# What a two-helix minibinder needs against a MaoC-like domain protein

Look first at a tyrosine. It sits on a strand of the target, a MaoC-like domain-containing protein from the Parcubacteria group, and its ring and hydroxyl are both within reach of a binder. What should a binder place against it, and against the basic residues nearby? Here are the two chains.

The target: MEPIDVEALSQYVGKSIGFSRWKTVTPELISQYADTINDHNKIHLDDAFAQSRGLPKAIAHGYLVVSLIPELLMELITFESGILNYGGDNLVFKKPVVAGAAIRLEAGIFEHKALRHGITKVTFDIKIYSEWEAKEELAVIFQPIFLFIKK

The starting binder, a minibinder of 94 residues: HRRRDDDDDDRRRRRRDEDADFINALLIAAAFLIDVAKSMTDRRARARILARARDILEDAYEEIEEMEEDDDGSARSLREDYERELAIYRAAAQ

Modelled complex:
Amino acid sequence: MEPIDVEALSQYVGKSIGFSRWKTVTPELISQYADTINDHNKIHLDDAFAQSRGLPKAIAHGYLVVSLIPELLMELITFESGILNYGGDNLVFKKPVVAGAAIRLEAGIFEHKALRHGITKVTFDIKIYSEWEAKEELAVIFQPIFLFIKK
Amino acid sequence: HRRRDDDDDDRRRRRRDEDADFINALLIAAAFLIDVAKSMTDRRARARILARARDILEDAYEEIEEMEEDDDGSARSLREDYERELAIYRAAAQ
Repeated sequence: MEPIDVEALSQYVGKSIGFSRWKTVTPELISQYADTINDHNKIHLDDAFAQSRGLPKAIAHGYLVVSLIPELLMELITFESGILNYGGDNLVFKKPVVAGAAIRLEAGIFEHKALRHGITKVTFDIKIYSEWEAKEELAVIFQPIFLFIKK
Repeated sequence: HRRRDDDDDDRRRRRRDEDADFINALLIAAAFLIDVAKSMTDRRARARILARARDILEDAYEEIEEMEEDDDGSARSLREDYERELAIYRAAAQ
């Protein structure tokens, strides 16, 4: 699917603009994230510990999964503007993402405001799916908000 | 049973929140453009970017003035943010 220009996204309010590629959330990525934010909770790093808690394996940090949204979203849209995080609403962690699972996102447009001065404010409707052992589950829902500012 | 006054209060709250959100987006965009201009060495391109930031700040000023006429407490925080960005703009435009 061809990336959709940010100014054209207004046509997709209430609609999906597609799915990202699958990205594997590796144990190595989780370990790097743990080091970066100084969160070495065993639930994220130790399969035996996670299994003692009723999980199949160690699980990714919830905010690691959220942090991957911009990378995956950029496959679906195109723009020449500067982009800034503005905010976000309705973040819910539905299911854990096990270490080694693949994730992808589906993006929709919740709100699109073309403001004056070349500023466009877009609220996305993000669903992140996790696939592990051939089973796909909805893991995260979120409505991130970005400003796109023409130079 | 929802009273008429409750519906009017809800509408007024939503409009106030929308106005504050719009002003905040303007101020964030102006701050971004001022930062872009500070890193530029081309004087014409810098002046052009700063002029855009100024125009955004002027719109933000007018919107804040309207909120202040309604005696809205949330306008004070936006006024302080505006004054901060205006000072940064003026320093960059010297």

The tyrosine is Tyr86. Around it lie greasy strand residues (Leu84, Leu115, Ile119, Leu147, Ile149) and a basic group (Lys113, Arg116, Lys121, with Lys150 and Lys151 on a loop). His117 is on a loop too. The binder meets this surface with two helices: helix 1 covers mainly the strands, and helix 2 reaches Arg116 and the loops. Structures and binding outcomes alike are computed here; none is an experimental finding. Each mutant is compared with the parent, the best design so far.

1. Begin with one replacement in helix 1. In the starting design, the binder's Asn24 hydrogen-bonds to the target's Tyr86. After asparagine 24 to isoleucine, does the binder hold the target more or less avidly? Less avidly, the model predicts, so the parent stays. The mutant has no reliably predicted placement, so its new contacts cannot be read. A likely reason is polarity: isoleucine's side chain cannot hydrogen-bond to Tyr86.

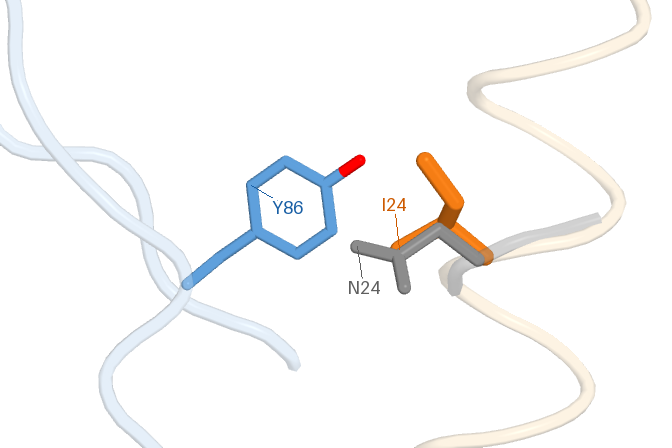
Asparagine 24 to isoleucine beside the target's Tyr86, with the old side chain in gray, the new one in orange and the target residue in blue. Each close-up shows one of several predicted models, with close polar atoms joined by dashes; some don't hold up in repeat predictions, and the text doesn't count them.

2. Now four at once. Ala29 packs on Ile119 and Ile149, Phe32 on Gly82, Leu84 and Ile149, and Ile56 on His117, while Glu63 forms a salt bridge with Arg116. True or false: relative to the parent, alanine 29 to valine, phenylalanine 32 to isoleucine, isoleucine 56 to methionine and glutamate 63 to leucine would together favor binding? False, by prediction; they would strongly disfavor it, and the parent stays. Again no dependable pose emerges. Losing the aromatic ring at 32 may contribute, but nothing here separates the four.

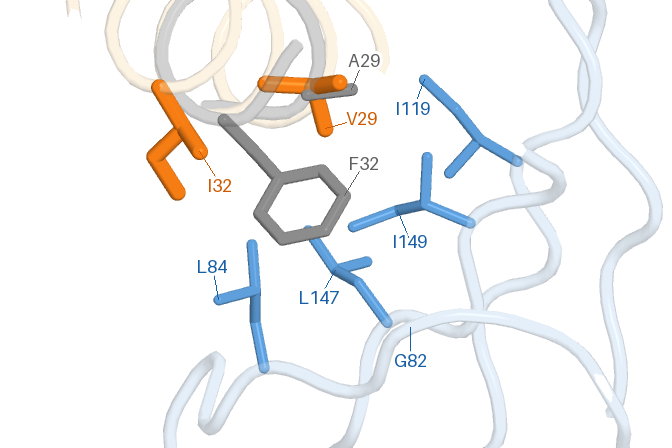
Alanine 29 to valine and phenylalanine 32 to isoleucine, near the target's Gly82, Leu84, Ile119, Leu147 and Ile149.

3. Ala25 touches Tyr86 and Leu147, and Phe32 sits over Gly82, Leu84 and Ile149. On helix 2, Arg52 hydrogen-bonds to the backbone of His117, Lys150 and Lys151, and Asp59 pairs with Arg116 and hydrogen-bonds to His117. Is the mutant with alanine 25 to methionine, phenylalanine 32 to tyrosine, arginine 52 to lysine and aspartate 59 to proline an upgrade for binding? No, it is predicted to be a large downgrade, and the parent is kept. The model cannot place this mutant with confidence either. One suspect is position 59, where proline's side chain offers neither charge nor a hydrogen bond.

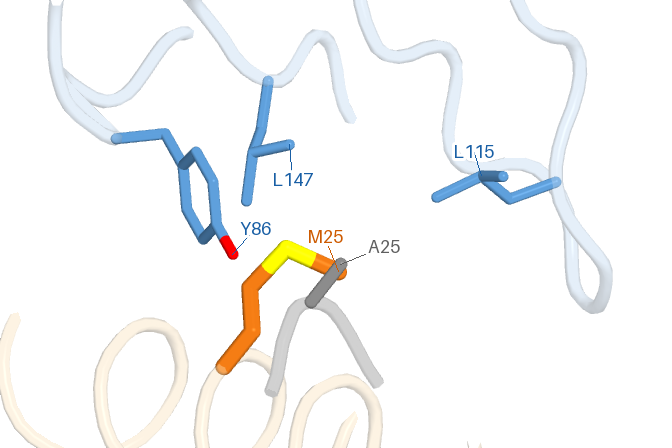
Alanine 25 to methionine, near the target's Tyr86, Leu115 and Leu147.

4. Asp21 does several jobs: it hydrogen-bonds to Tyr86, packs on it, and forms a salt bridge with Lys121. Ala25 and Phe32 keep the contacts just described, and Asp55 only grazes His117. After aspartate 21 to alanine, alanine 25 to leucine, phenylalanine 32 to leucine and aspartate 55 to lysine, does the binder bind more or less avidly? Far less avidly, the model suggests, and the parent survives. There is no trustworthy pose to inspect. The mutant gives up two negative charges facing a basic surface, which plausibly hurts.

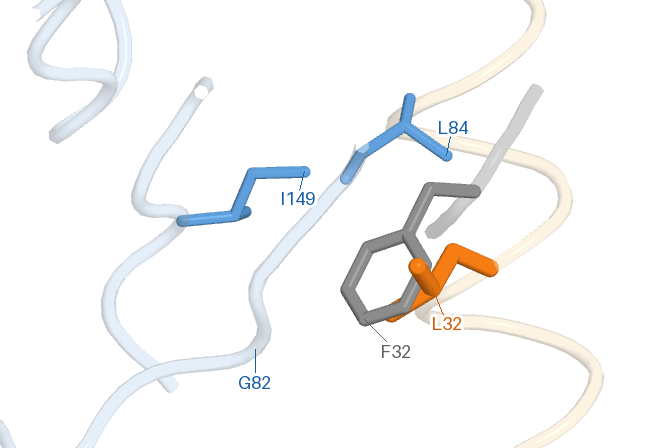
Phenylalanine 32 to leucine, near the target's Gly82, Leu84 and Ile149.

5. Leu26 makes only slight contact with His117 and Ile119, while Asp59 holds Arg116 and His117. True or false: leucine 26 to tyrosine with aspartate 59 to threonine would favor binding? True, according to the prediction, and this mutant becomes the parent. Tyr26 now packs on Leu115, Arg116, His117 and Ile119, and its side chain hydrogen-bonds to the backbone of Arg116. Thr59 hydrogen-bonds to Arg116 and His117, though the salt bridges from 59 and from Glu63 to Arg116 are gone. Tyrosine's size and hydroxyl may explain part of the gain; the two replacements are not tested apart.

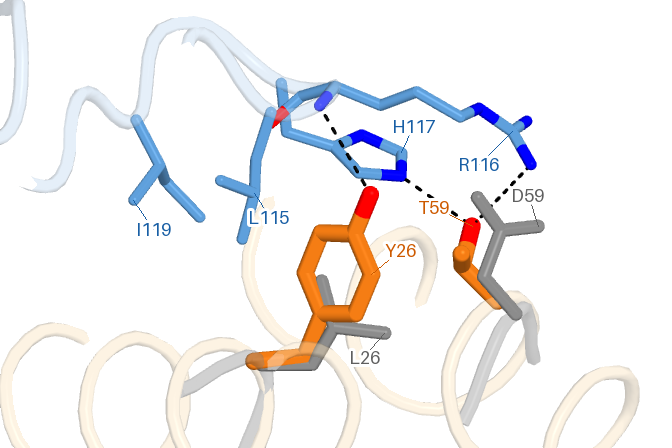
Leucine 26 to tyrosine and aspartate 59 to threonine, near the target's Leu115, Arg116, His117 and Ile119.

6. What of a residue away from the interface? Asp7, early in helix 1, has no lasting contact with the target. Is aspartate 7 to serine an upgrade over the parent? No, it looks like a sideways move in the predictions, and the parent remains. Ser7 touches nothing on the target either, which probably explains the flat result.

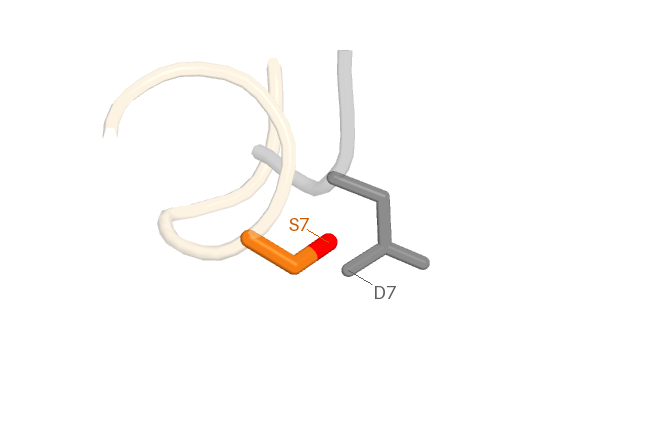
Aspartate 7 to serine, with no target residue close enough to be drawn.

7. Return to position 25, this time alone. In the current parent, Ala25 packs only on Leu147. After alanine 25 to isoleucine, does the binder bind more or less avidly? More avidly, it is predicted, and the mutant is carried forward. Ile25 reaches Tyr86, Leu115, Lys121 and Leu147. The inference is simple: a larger nonpolar side chain covers more of this largely greasy patch.

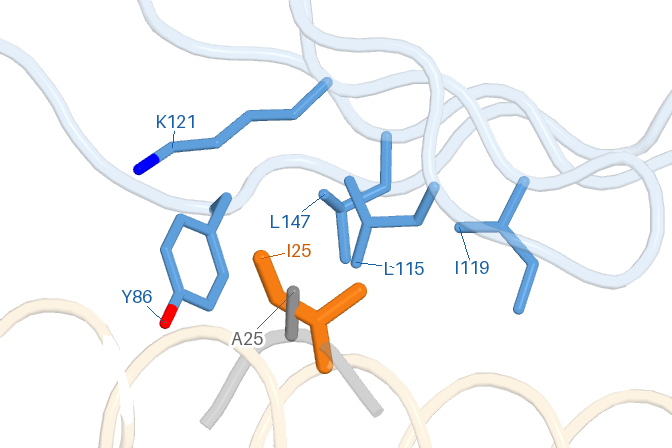
Alanine 25 to isoleucine, near the target's Tyr86, Leu115, Ile119, Lys121 and Leu147.

8. Phe22 packs on Leu115, Phe32 on Gly82, Leu84 and Ile149. Arg48 scarcely meets Lys151, and Arg52 hydrogen-bonds to the loop backbone at His117, Lys150 and Lys151. True or false: phenylalanine 22 to aspartate, phenylalanine 32 to tyrosine, arginine 48 to serine and arginine 52 to tryptophan would favor binding? True, the model says, and the set is adopted. Asp22 gains a salt bridge with Lys113 while Glu18 loses its own. Tyr32 keeps its neighbors. Trp52 spreads over Ile149, Lys150 and Lys151 and keeps a hydrogen bond to the backbone of His117. An acid opposite Lys113 is a sensible fit, but the credit cannot be divided.

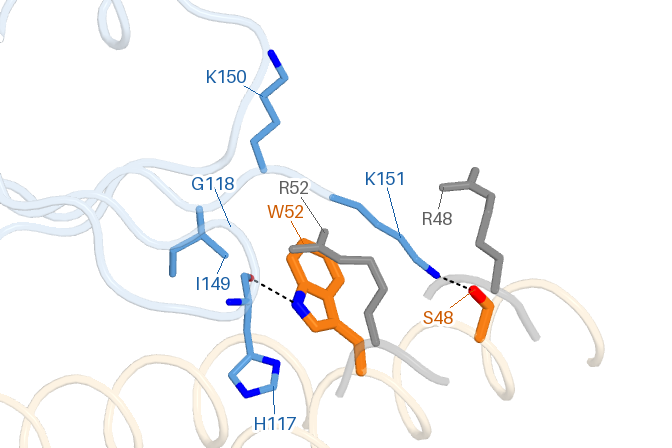
Arginine 52 to tryptophan and arginine 48 to serine, near the target's His117, Gly118, Ile149, Lys150 and Lys151.

9. Asp22 now pairs with Lys113, and Tyr26 packs on Leu115, Arg116 and Ile119 while bonding to the backbone of Arg116. Is aspartate 22 to glutamate with tyrosine 26 to tryptophan an upgrade? No, it is predicted to be a steep downgrade; the parent stays. Trp26 still packs well, even adding His117, but the hydrogen bond to Arg116's backbone disappears. Glu22 loses Lys113, and Asn24 loses Tyr86. Tryptophan lacks tyrosine's hydroxyl, a possible part of the cost.

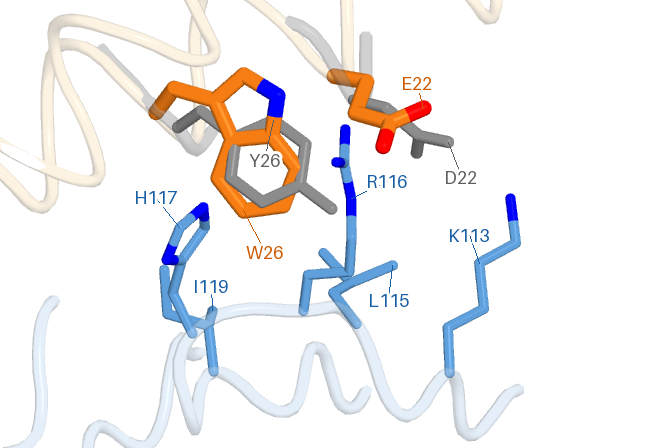
Tyrosine 26 to tryptophan and aspartate 22 to glutamate, near the target's Lys113, Leu115, Arg116, His117 and Ile119.

10. Glu18 lies at the edge of Lys113, Asn24 hydrogen-bonds to Tyr86, and Ile25 and Tyr26 hold the patch described above. After glutamate 18 to glycine, asparagine 24 to tyrosine, isoleucine 25 to leucine and tyrosine 26 to histidine, is binding more or less avid? Much less, by the model's estimate, and the parent stands. No pose is reliable enough to show why. Histidine is smaller than tyrosine and has no hydroxyl, so position 26 may be involved.

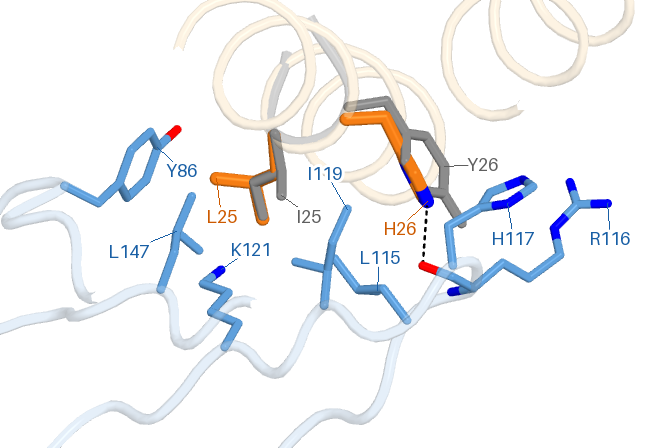
Isoleucine 25 to leucine and tyrosine 26 to histidine, near the target's Tyr86, Leu115, Arg116, His117, Ile119, Lys121 and Leu147.

11. Take Asp21, Ile25 and Tyr26 with their contacts as before, and Ser48 just brushing Lys151. True or false: aspartate 21 to glutamate, isoleucine 25 to valine, tyrosine 26 to valine and serine 48 to glutamate would favor binding? False; a large loss is predicted, and the parent is retained. Glu21 keeps the salt bridge with Lys121 but drops Tyr86. Val25 loses Lys121, and Val26 loses Leu115 and the hydrogen bond to Arg116's backbone. Valine is smaller than either residue it replaces, which fits the thinner contacts.

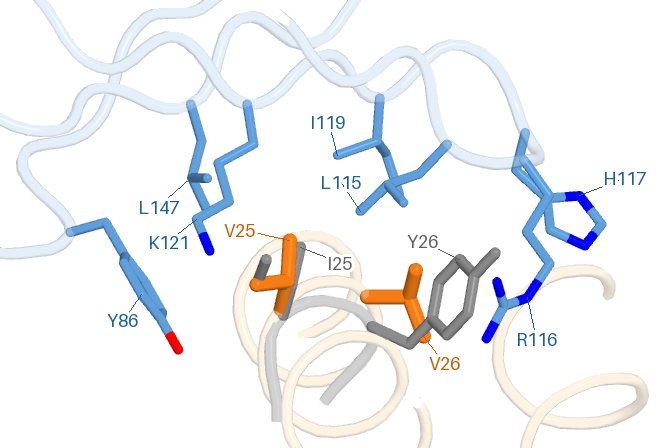
Isoleucine 25 to valine and tyrosine 26 to valine, near the target's Tyr86, Leu115, Arg116, His117, Ile119, Lys121 and Leu147.

12. Arg15, Ile49 and Tyr61 have no steady contact with the target; Ala29 packs on Ile119. Is the mutant with arginine 15 to lysine, alanine 29 to serine, isoleucine 49 to glutamate and tyrosine 61 to histidine an upgrade? Yes, a predicted upgrade, and it becomes the parent. Yet Ser29 still packs on Ile119, and the other three still touch nothing. Thr59 regains a hydrogen bond to Arg116, but the contacts do not really explain the gain.

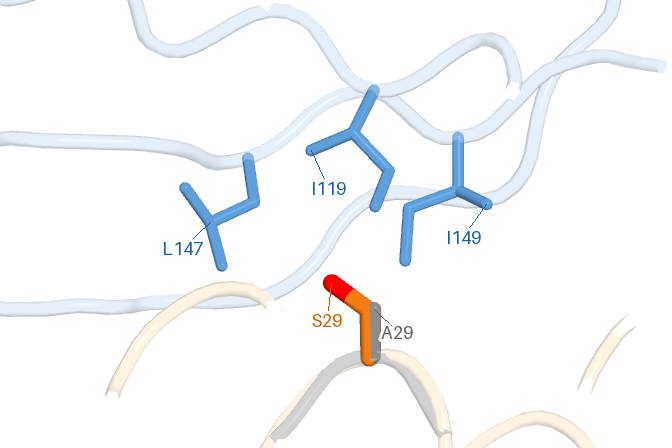
Alanine 29 to serine, near the target's Ile119, Leu147 and Ile149.

13. Glu18 and Leu33 barely meet Lys113 and Ile149, whereas Asp21 and Tyr26 are well engaged. After glutamate 18 to arginine, aspartate 21 to asparagine, tyrosine 26 to tryptophan and leucine 33 to methionine, does the binder bind more or less avidly? Far less avidly, it is predicted, so the parent holds. Asn21 keeps only a hydrogen bond from its own backbone to Tyr86. Trp26 again packs broadly without bonding to Arg116's backbone. Asparagine is uncharged, so losing the salt bridge with Lys121 is a reasonable part of the explanation.

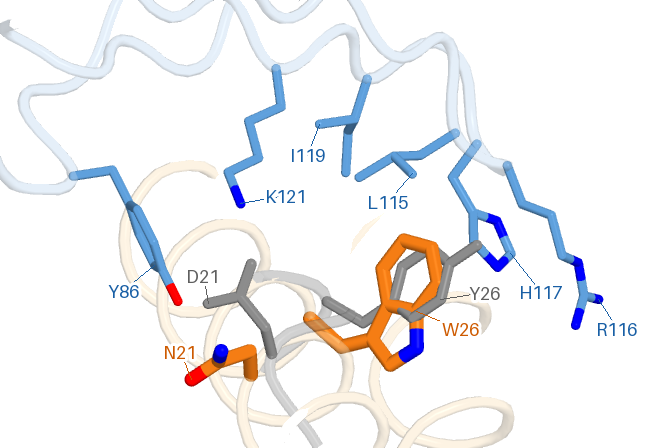
Tyrosine 26 to tryptophan and aspartate 21 to asparagine, near the target's Tyr86, Leu115, Arg116, His117, Ile119 and Lys121.

14. Could an aromatic ring at 21 suit Tyr86 better than an acid that also pairs with Lys121? True or false: aspartate 21 to phenylalanine, with the peripheral aspartate 55 to histidine near His117, would favor binding? False, the model indicates; binding would suffer badly, and the parent stays. Phe21 hardly meets Tyr86 and leaves Lys121 unpaired, while Glu49 picks up a salt bridge with Lys151. Phenylalanine has neither charge nor hydrogen-bonding groups in its side chain, a likely handicap here.

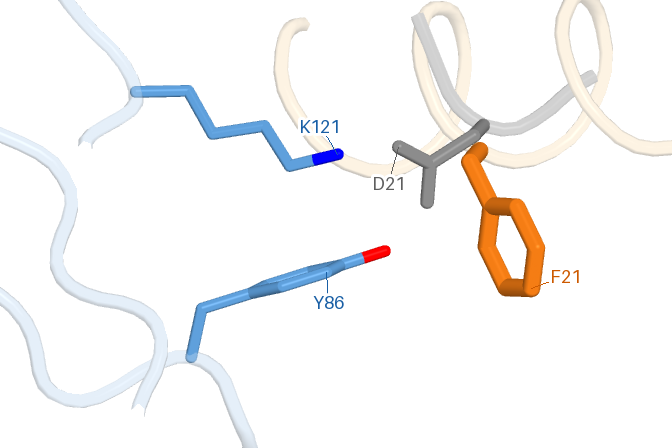
Aspartate 21 to phenylalanine, near the target's Tyr86 and Lys121.

15. Finally, Asp21 holds Tyr86 and Lys121, Tyr32 packs on Leu84 and Ile149, and Glu18 and Asp55 sit at the margins, by Lys113 and His117. Is glutamate 18 to aspartate, aspartate 21 to alanine, tyrosine 32 to phenylalanine and aspartate 55 to tyrosine an upgrade? No, a severe downgrade is predicted, and the parent is unchanged. Phe32 packs on Gly82, Leu84 and Ile149, so that spot looks intact. Ala21 barely reaches Tyr86 and cannot pair with Lys121, which makes the lost charge a plausible culprit.

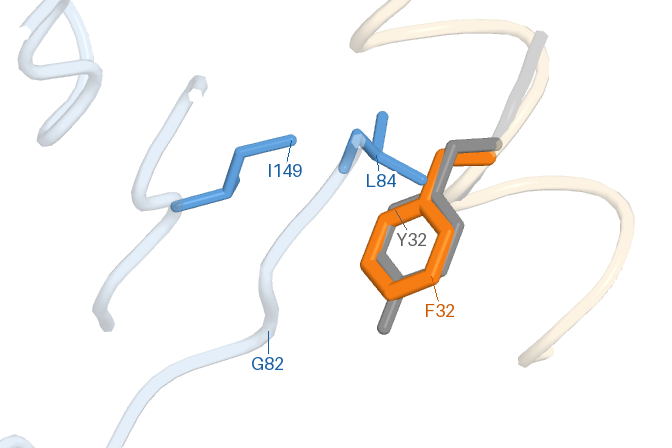
Tyrosine 32 to phenylalanine, near the target's Gly82, Leu84 and Ile149.

The best design is therefore the mutant that brought in Lys15, Ser29, Glu49 and His61, built on all the earlier adopted replacements. It is predicted to bind far better than the starting design.

The final binder: HRRRDDDDDDRRRRKRDEDADDINIYLISAAYLIDVAKSMTDRRARASELAWARDILETAHEEIEEMEEDDDGSARSLREDYERELAIYRAAAQ

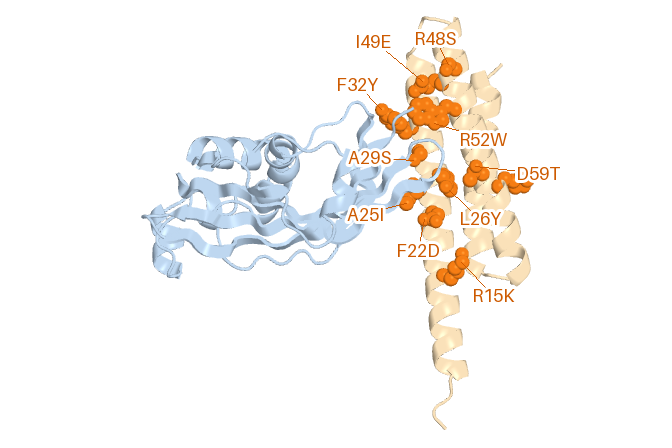
The whole final complex, with the target in pale blue, the binder in pale orange, and the side chains that differ from the start as orange spheres.

So what does this target want? The predictions favor acids on helix 1 facing the lysines: Asp21 for Tyr86 and Lys121, Asp22 for Lys113. Alanine, glutamate, asparagine and phenylalanine at 21 all appear in mutants predicted to be far worse, though always with other changes. Asn24 should stay polar and keep its bond to Tyr86; isoleucine there fails on its own. Position 25 wants a bulky nonpolar side chain, and isoleucine beats alanine in a clean comparison. Leucine, methionine and valine there appear only in losing combinations, so they are unproven rather than excluded.

At 26, tyrosine is favored because it both packs and bonds to Arg116's backbone; tryptophan, histidine and valine all coincide with large losses. Position 32 seems to want an aromatic ring over Leu84 and Ile149, while isoleucine and leucine appear only in failures. On helix 2, Trp52 covers the lysine loop, and Thr59 hydrogen-bonds to Arg116 and His117. Each arrived with other changes, so its own share is uncertain. What to avoid, then? The predictions caution against giving up the acid at 21, trimming side chains at 25 and 26, and, more tentatively, adding positive charge near the target's basic residues.